User: The target is the tetratrico peptide repeat group 5 domain-containing protein from Vibrio, possibly one domain of it. Residues are numbered sequentially along each chain.
Target: MFGLAASTYRSLGMYSEALIYFEQTLNEYPSSIEVQPFYAMCLYNLGRHKEATSLLLKLLVSTTNSDAINEYQRAISLYAQDLDKTW
Starting antibody Fv: VH: EVQLVESGGGVVQPGGSLRLSCVASGFTFSKYDFNWVRQAPGKGLEWVAFVQYGSGKKYYAESVRGRFTISRDDSKNTVFLQMDSLRPEDTAIYYCAKAQIYFIGGKQIIVFAHWGQGTLVTVSS VL: QSALTQPASVSGSPGQSITISCTGTTSDVGRLNYVSWYQQHPGKAPKAIIFDVTKRLSGISNRFSGSKFGNTASLTISGLQAEDEADYYCAAEAALFTWLFGGGTKVTVL

Predicted starting complex, target first:
Amino acid sequence: MFGLAASTYRSLGMYSEALIYFEQTLNEYPSSIEVQPFYAMCLYNLGRHKEATSLLLKLLVSTTNSDAINEYQRAISLYAQDLDKTW
Amino acid sequence: EVQLVESGGGVVQPGGSLRLSCVASGFTFSKYDFNWVRQAPGKGLEWVAFVQYGSGKKYYAESVRGRFTISRDDSKNTVFLQMDSLRPEDTAIYYCAKAQIYFIGGKQIIVFAHWGQGTLVTVSS
Amino acid sequence: QSALTQPASVSGSPGQSITISCTGTTSDVGRLNYVSWYQQHPGKAPKAIIFDVTKRLSGISNRFSGSKFGNTASLTISGLQAEDEADYYCAAEAALFTWLFGGGTKVTVL
């Protein structure tokens, strides 16, 4: 169900429908992390940029093997939870 | 169907070490994340550590950072907690919990849906 | 502290409704959008009952409901029954992949 239905809806500009199918796919197959970037792009298409960015940062933290990025894991993890936070 | 069985608890002196194990069954272990959550006698729940599938990324509460190490062995369906430099305040029942992940409304939400019955660690002289 | 504050105890009579609060700081408002609730009977492991503020896990009675207003999340138990006597904990993700639990609320059924 995943790639065919969700991608078809998104390519037709039916972003709200696409989002539903992406969520269904991710909830059925949570380990299919390759779907998460497309979910985030669908959020972007809906104008939900903060949610899209937060999701992608969460994915980055969980998947990266970069030593340089890993040195900032705690900072990224803190700010990704509230991108608008100020001191 | 989902089962988590903790073991390795016991009595140890301050400064000592213990290794806890959590053996899982009833699901494809390698595709899920796991936690340790502890509860001191008569007290509330305290999250301790989290390990992700795949990458094996590890996360710790500040109270245990540098002293505890979470790990997983996917070939044995087992999660471990190595506890070093133990203190009396580490005395607790330690629960292993399997994470359930939901994607709802543009968010990834993690809840500790399945728990073992816990193993008791007592740190005293 | 970044802790989630819960009342130490709440009591009610059978058939009544009770509400348990879980209060964060103002900076915790976004975190409370992800709040989950756990029930723990004496001597037992915790059991997840609510996630994402309002959503019940499978098999959880519709007598349990969750809500949020500002920096306070609430768990409401309607039609209170003897078996609801337990400790209840709210929890929220703090930094990514780290969690905070509230201090817990003991519910007593009178």
């Amino acid at each position: 169900m995943f790639g065919l239905a969700a991608s078809t809806y998104r390519s037709l500009g039916m972003y709200s429908e696409a989002l539903i199918y992406f969520e269904q796919t991710l909830n059925e197959y949570p380990s299919s992390i390759e779907v998460q970037p497309f979910y985030a792009m669908c959020l972007y298409n809906l104008g939900r940029h903060k949610e899209a960015t937060s999701l992608l940062l969460k994915l980055l933290v969980s998947t990266t093997n970069s030593d340089a990025i890993n040195e900032y894991q705690r900072a990224i993890s803190l700010y990704a939870q509230d991108l608008d936070k100020t001191w | 169907e989902v089962q988590l069985v903790e073991s390795g608890g016991g009595v140890v002196q301050p400064g000592g070490s213990l290794r806890l194990s959590c053996v899982a069954s009833g699901f494809t272990f390698s595709k899920y994340d796991f936690n340790w959550v502890r509860q001191a006698p008569g007290k509330g729940l305290e999250w301790v550590a989290f390990v992700q599938y795949g990458s094996g990324k590890k996360y710790y509460a500040e109270s245990v950072r540098g002293r505890f190490t979470i790990s997983r062995d996917d070939s044995k369906n087992t999660v471990f907690l190595q506890m070093d430099s133990l203190r009396p305040e580490d005395t607790a029942i330690y629960y292993c919990a399997k994470a359930q992940i939901y994607f709802i409304g543009g968010k990834q939400i993690i809840v500790f849906a399945h728990w073992g019955q816990g193993t008791l660690v007592t740190v005293s002289s | 502290q970044s802790a989630l504050t819960q009342p130490a105890s709440v009591s009610g009579s059978p058939g009544q409704s009770i509400t348990i609060s879980c209060t964060g700081t103002t900076s915790d408002v976004g975190r409370l959008n992800y709040v989950s609730w756990y029930q723990q009977h004496p001597g037992k492991a915790p059991k997840a009952i609510i996630f994402d503020v309002t959503k019940r896990l499978s098999g959880i009675s519709n007598r349990f409901s969750g809500s949020k207003f500002g920096n306070t999340a609430s768990l409401t138990i309607s039609g209170l029954q003897a078996e609801d006597e337990a400790d209840y904990y709210c929890a929220a993700e703090a930094a990514l992949f780290t969690w905070l639990f509230g201090g817990g609320t003991k519910v007593t059924v009178l």
All structures and binding effects here are computed from models, and none has been tested by experiment. Take heavy-chain Gln108Trp first. How does that mutant fare?

Reply: It is favored by the calculation and becomes the best design so far. Residue 108 sits in CDR-H3, where Gln108 offers only a backbone hydrogen bond to the target's Lys58. Trp108 keeps that bond and also packs against the target's Gln36, Leu55, Lys58 and Leu59. The likely reason is that a large aromatic ring covers nonpolar surface that glutamine leaves open.

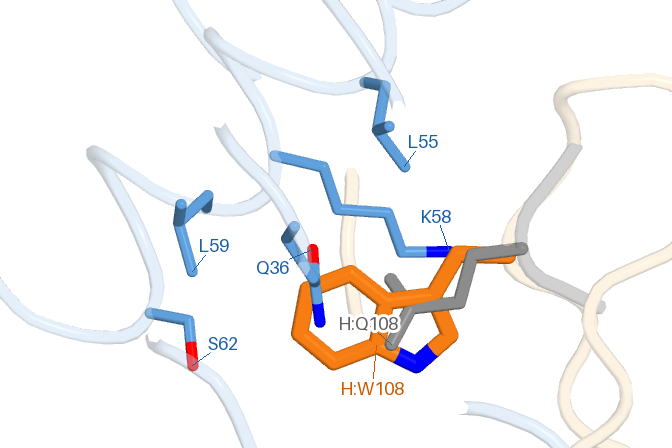
Heavy-chain Gln108Trp, with the old side chain in gray, the new one in orange and the target's Gln36, Leu55, Lys58, Leu59 and Ser62 in blue. Throughout, dashed lines are the polar contacts of just the one model drawn; the discussion ignores those that don't recur across predictions.

User: With Trp108 kept, what does light-chain Phe97Ile do?

Reply: This mutant ranks far lower, so Phe97 stays. In CDR-L3, Phe97 lies against the target's Lys58, Val61 and Ser62. With isoleucine, the model no longer places the residue with confidence. Isoleucine is nonpolar too, so greasiness alone seems not to be enough; the flat aromatic ring probably matters.

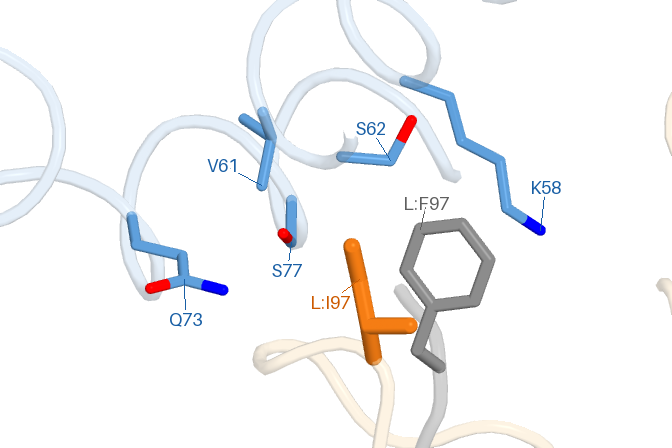
Light-chain Phe97Ile near the target's Lys58, Val61, Ser62, Gln73 and Ser77.

User: Next, two CDR-H3 edits together: heavy-chain Gln100Arg and Ile104Thr.

Reply: The pair is strongly disfavored, and neither edit is kept. Gln100 has no steady contact with the target, and Ile104 only grazes the target's Glu23 and Tyr39. After the edits, neither residue has a reliable position in the model. The old contacts are too thin to explain so large a drop, and this mutant can't show which edit is responsible.

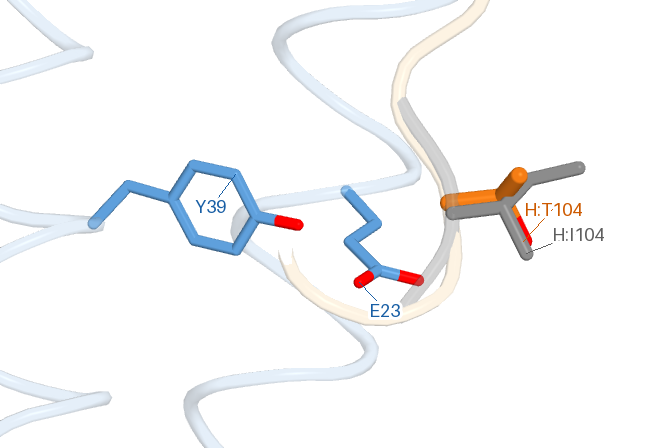
Heavy-chain Ile104Thr beside the target's Glu23 and Tyr39.

User: And heavy-chain Lys31Asp with light-chain Arg31Ile?

Reply: Together they rank higher, and both are carried forward. These residues sit in CDR-H1 and CDR-L1, and neither original side chain holds a steady contact. Afterwards heavy-chain Asp31 still has none, while light-chain Ile31 lightly touches the target's Gln81. Nearby, light-chain Tyr34 now packs against Gln81, but light-chain Ala94 loses its backbone hydrogen bond to it. These small exchanges don't really explain the gain, and the edits are not separated.

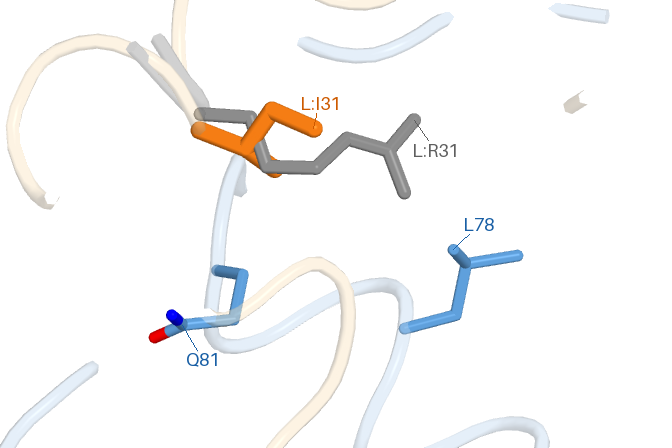
Light-chain Arg31Ile near the target's Leu78 and Gln81.

User: From that new best, what about heavy-chain Tyr59Ser plus light-chain Leu96Ile?

Reply: That mutant is disfavored, so both residues stay as they were. In CDR-H2, Tyr59 lightly touches the target's Val61, Ser62 and Gln73; Ser59 reaches nothing steadily. In CDR-L3, Ile96 keeps all of Leu96's contacts, including the backbone pairing with the target's Ser77. The visible loss is therefore at 59, perhaps because serine is too small to reach, though the pair alone doesn't prove it.

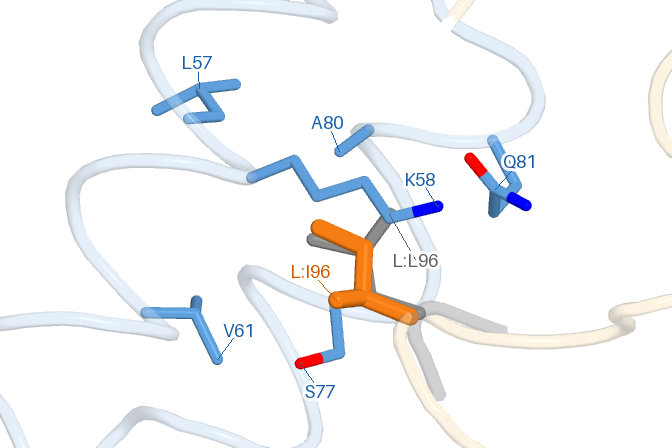
Light-chain Leu96Ile among the target's Leu57, Lys58, Val61, Ser77, Ala80 and Gln81.

User: Now a CDR-H3 pair: heavy-chain Phe103Thr and Trp108Tyr.

Reply: It ranks far lower and is dropped. Phe103 packs against the target's Leu26, Gln36 and Tyr39, with a backbone hydrogen bond to Asn27. Thr103 keeps that bond and gains another to Gln36, but gives up its packing there. Tyr108 keeps the backbone bond to Lys58 but packs only on that residue, losing Gln36, Leu55 and Leu59. Lost nonpolar packing is a reasonable suspect, with the blame unassigned between the two.

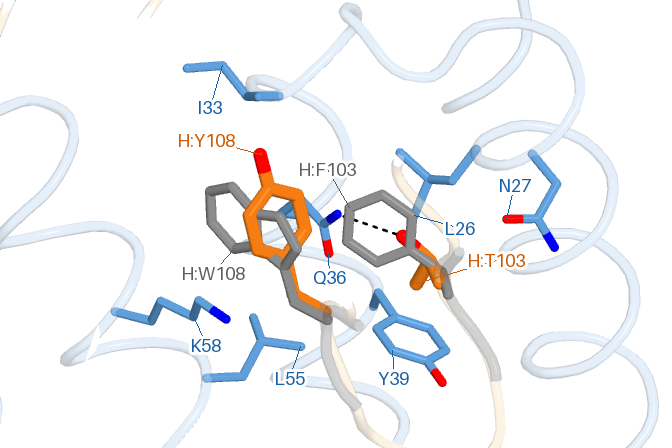
Heavy-chain Phe103Thr and Trp108Tyr near the target's Leu26, Asn27, Ile33, Gln36, Tyr39, Leu55 and Lys58.

User: What if Phe103 changes alone, to a nonpolar residue: heavy-chain Phe103Leu?

Reply: Even alone, this edit is strongly disfavored. Leu103 still packs on the target's Leu26 and Tyr39 and keeps the backbone bond to Asn27, but no longer packs on Gln36. Leucine is nonpolar but lacks the ring, so the site seems to want more than a greasy side chain.

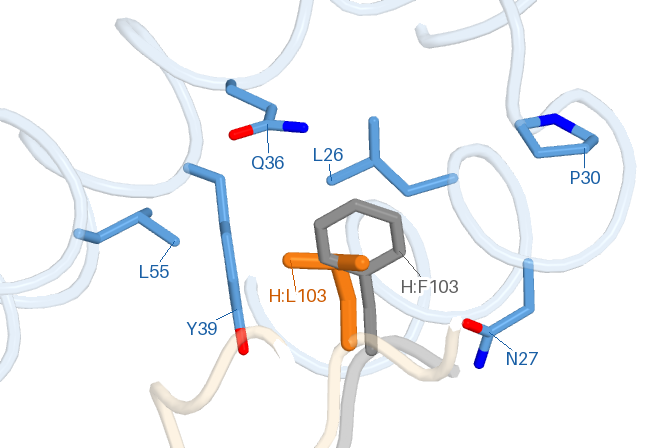
Heavy-chain Phe103Leu near the target's Leu26, Asn27, Pro30, Gln36, Tyr39 and Leu55.

User: And heavy-chain Phe103Val, combined with light-chain Glu93Tyr?

Reply: The calculation puts this mutant far below the best design so far. Glu93, in CDR-L3, forms a salt bridge with the target's Lys58 and a backbone hydrogen bond to Gln81. With both edits in place, neither new residue is confidently positioned. Valine is smaller than phenylalanine, and tyrosine lacks the negative charge that pairs with Lys58. Either change could hurt; the result doesn't divide the cost.

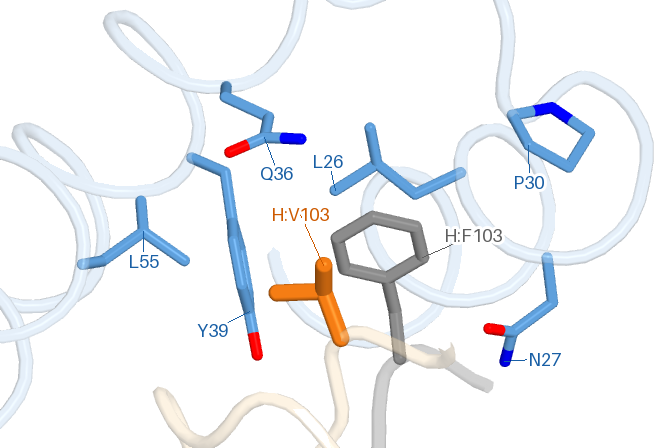
Heavy-chain Phe103Val near the target's Leu26, Asn27, Pro30, Gln36, Tyr39 and Leu55.

User: Try heavy-chain Ser55Lys with light-chain Phe97Leu.

Reply: Another large drop, and neither edit is kept. Ser55, in CDR-H2, only grazes the target's Ser62, and Lys55 finds no steady contact. Leu97 merely brushes Ser62, where Phe97 packs on Lys58, Val61 and Ser62. The heavy chain also loses the salt bridge from Glu62 to the target's Arg74. The shrunken contact at 97 fits the earlier isoleucine result, but Ser55Lys may contribute.

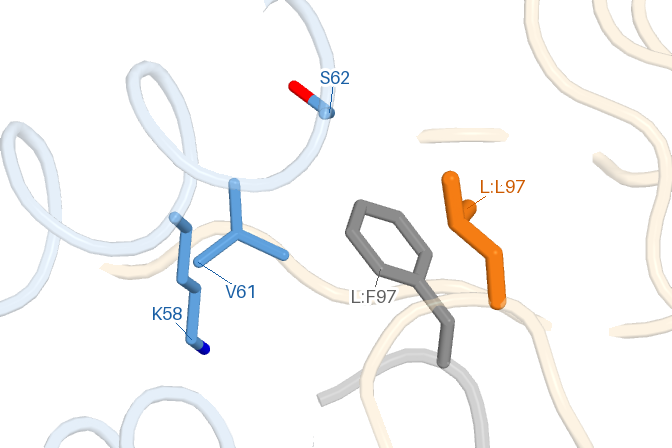
Light-chain Phe97Leu near the target's Lys58, Val61 and Ser62.

User: Back to 103, keeping an aromatic ring: heavy-chain Phe103Tyr?

Reply: It too ranks far lower. Tyr103 packs on the target's Leu26, Asn27 and Tyr39, keeps the backbone bond to Asn27 and adds a hydrogen bond to Gln36. So the added bond doesn't rescue it. Tyrosine differs from phenylalanine by one polar hydroxyl, which this largely nonpolar contact probably accommodates poorly.

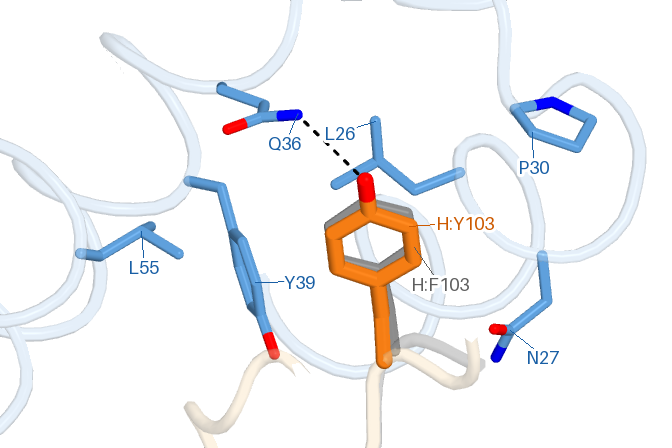
Heavy-chain Phe103Tyr near the target's Leu26, Asn27, Pro30, Gln36, Tyr39 and Leu55.

User: How about heavy-chain Ile104Thr with light-chain Leu96Ile? Both have appeared before, with other partners.

Reply: This mutant ranks level with the best design so far, which stays unchanged. Thr104 grazes the target's Glu23 and Tyr39 just as Ile104 does. Ile96 keeps the backbone pairing with Ser77 and most of its packing, losing only Val61. Since the two are tolerated together, suspicion for the earlier drops shifts towards Gln100Arg and Tyr59Ser, without settling it.

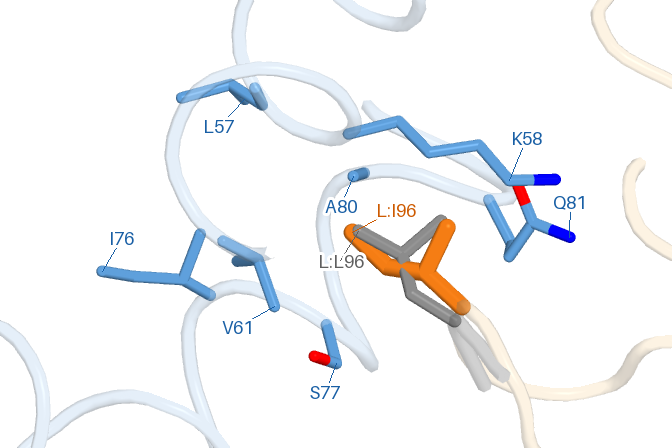
Light-chain Leu96Ile among the target's Leu57, Lys58, Val61, Ile76, Ser77, Ala80 and Gln81.

User: Then heavy-chain Tyr53Trp with Ile110Val?

Reply: The pair is disfavored and not adopted. Tyr53, in CDR-H2, packs on the target's Ser31; Trp53 does too and adds Ile33. In CDR-H3, Val110 loses Ile110's light touch on Lys58. Elsewhere, heavy-chain Glu62 loses its salt bridge to Arg74. Extra packing at 53 evidently doesn't make up for the combined changes, perhaps because the bulkier ring disturbs its surroundings.

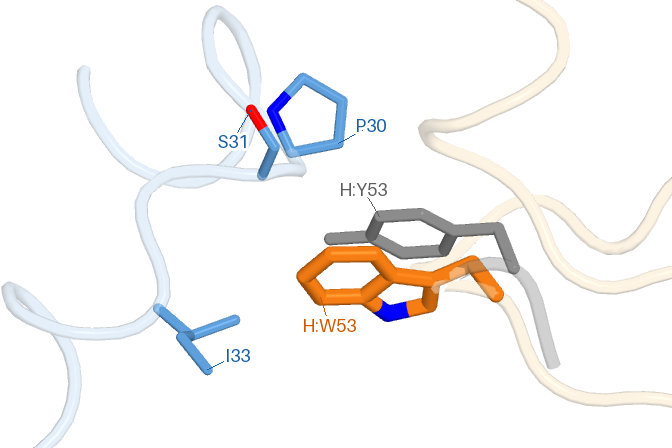
Heavy-chain Tyr53Trp near the target's Pro30, Ser31 and Ile33.

User: A very small edit now: heavy-chain Gly105Ala.

Reply: Small as it is, it ranks lower, and Gly105 stays. This CDR-H3 residue makes backbone hydrogen bonds to the target's Glu23 and Arg48, and Ala105 retains both. The losses are nearby: Trp108's backbone bond to Lys58 and light-chain Glu93's salt bridge to the same residue. The added methyl group may be crowding a tight spot.

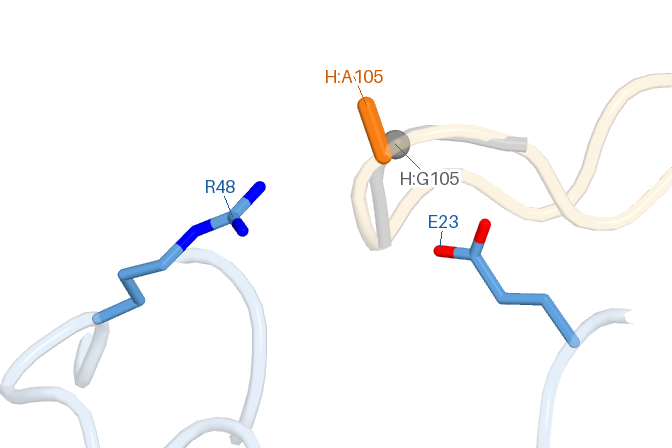
Heavy-chain Gly105Ala beside the target's Glu23 and Arg48.

User: What about heavy-chain Ile104Thr with Trp108Gln, which puts the original residue back at 108?

Reply: That mutant is favored and becomes the best design so far, with both edits kept. Thr104 touches the target as lightly as Ile104 did. Gln108 retains the backbone bond to Lys58 and packs on it, but gives up Trp108's contacts with Gln36, Leu55 and Leu59. Light-chain Asp28 gains a salt bridge with the target's Lys85. Tryptophan helped in the starting background, so its value seems to depend on its neighbors; the contacts don't show why the reversal helps here.

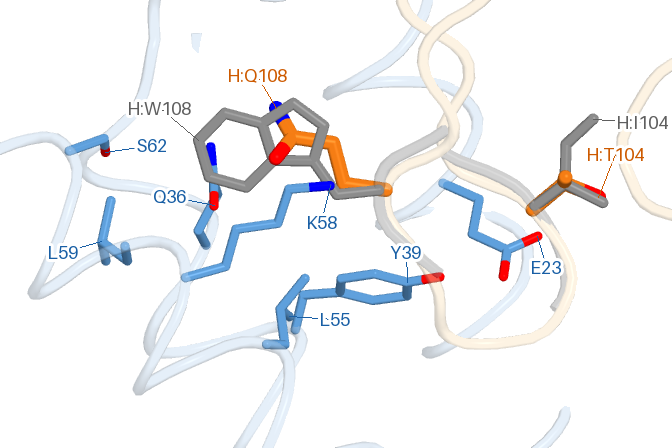
Heavy-chain Trp108Gln and Ile104Thr near the target's Glu23, Gln36, Tyr39, Leu55, Lys58, Leu59 and Ser62.

User: And heavy-chain Lys107Ser on top of that?

Reply: It is strongly disfavored, so Lys107 stays. Both lysine and serine merely graze the target's Tyr39 from CDR-H3. The visible losses are in the light chain: Gly30's backbone bond to Asp82, Tyr34's packing on Gln81 and Phe97's contact with Ser62. Some hydrogen bonds appear elsewhere, and the contacts leave the size of the drop unexplained.

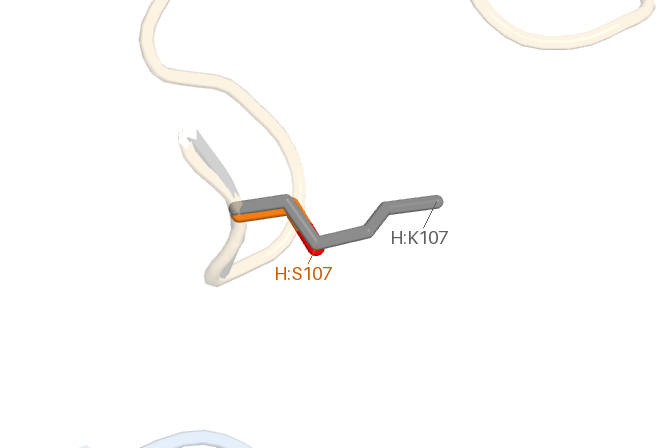
Heavy-chain Lys107Ser, with no target residue close enough to be drawn.

User: So which design is best overall?

Reply: The mutant with Thr104 and Gln108 remains best, and it ranks far higher than the start. It differs from the start by heavy-chain Lys31Asp and Ile104Thr and light-chain Arg31Ile; position 108 is back to glutamine.
Final antibody Fv: VH: EVQLVESGGGVVQPGGSLRLSCVASGFTFSDYDFNWVRQAPGKGLEWVAFVQYGSGKKYYAESVRGRFTISRDDSKNTVFLQMDSLRPEDTAIYYCAKAQIYFTGGKQIIVFAHWGQGTLVTVSS VL: QSALTQPASVSGSPGQSITISCTGTTSDVGILNYVSWYQQHPGKAPKAIIFDVTKRLSGISNRFSGSKFGNTASLTISGLQAEDEADYYCAAEAALFTWLFGGGTKVTVL

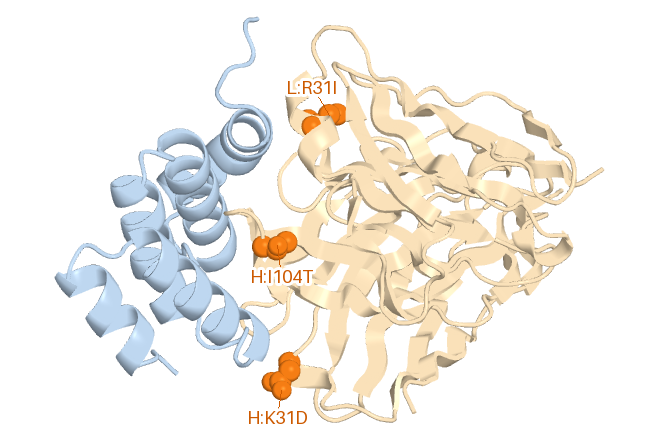
The whole final complex, with the target in pale blue, the binder in pale orange and the side chains that differ from the start as orange spheres.

User: What does this target want from a binder, then?

Reply: The predictions favor two phenylalanines above all. Heavy-chain Phe103 sits against the target's Leu26, Gln36 and Tyr39, and every replacement tried ranks far lower, including leucine and tyrosine alone. It appears to need a ring without a polar group. Light-chain Phe97 covers Lys58, Val61 and Ser62; isoleucine alone fails there, and leucine does in a pair.

Around them, keep Gly105 small and leave Lys107 in place, even though its role is unclear. Keeping Tyr59 and Glu93 looks prudent, the latter for its charge pairing with Lys58, but both were changed only in pairs. Light-chain position 96 seems to accept leucine or isoleucine, and heavy-chain 104 isoleucine or threonine. At 108, the choice between tryptophan and glutamine depends on the background.

Avoid trading aromatic packing for a new hydrogen bond, or assuming that more contacts mean a better predicted binder: Tyr103 and the Trp53 pair both argue against it.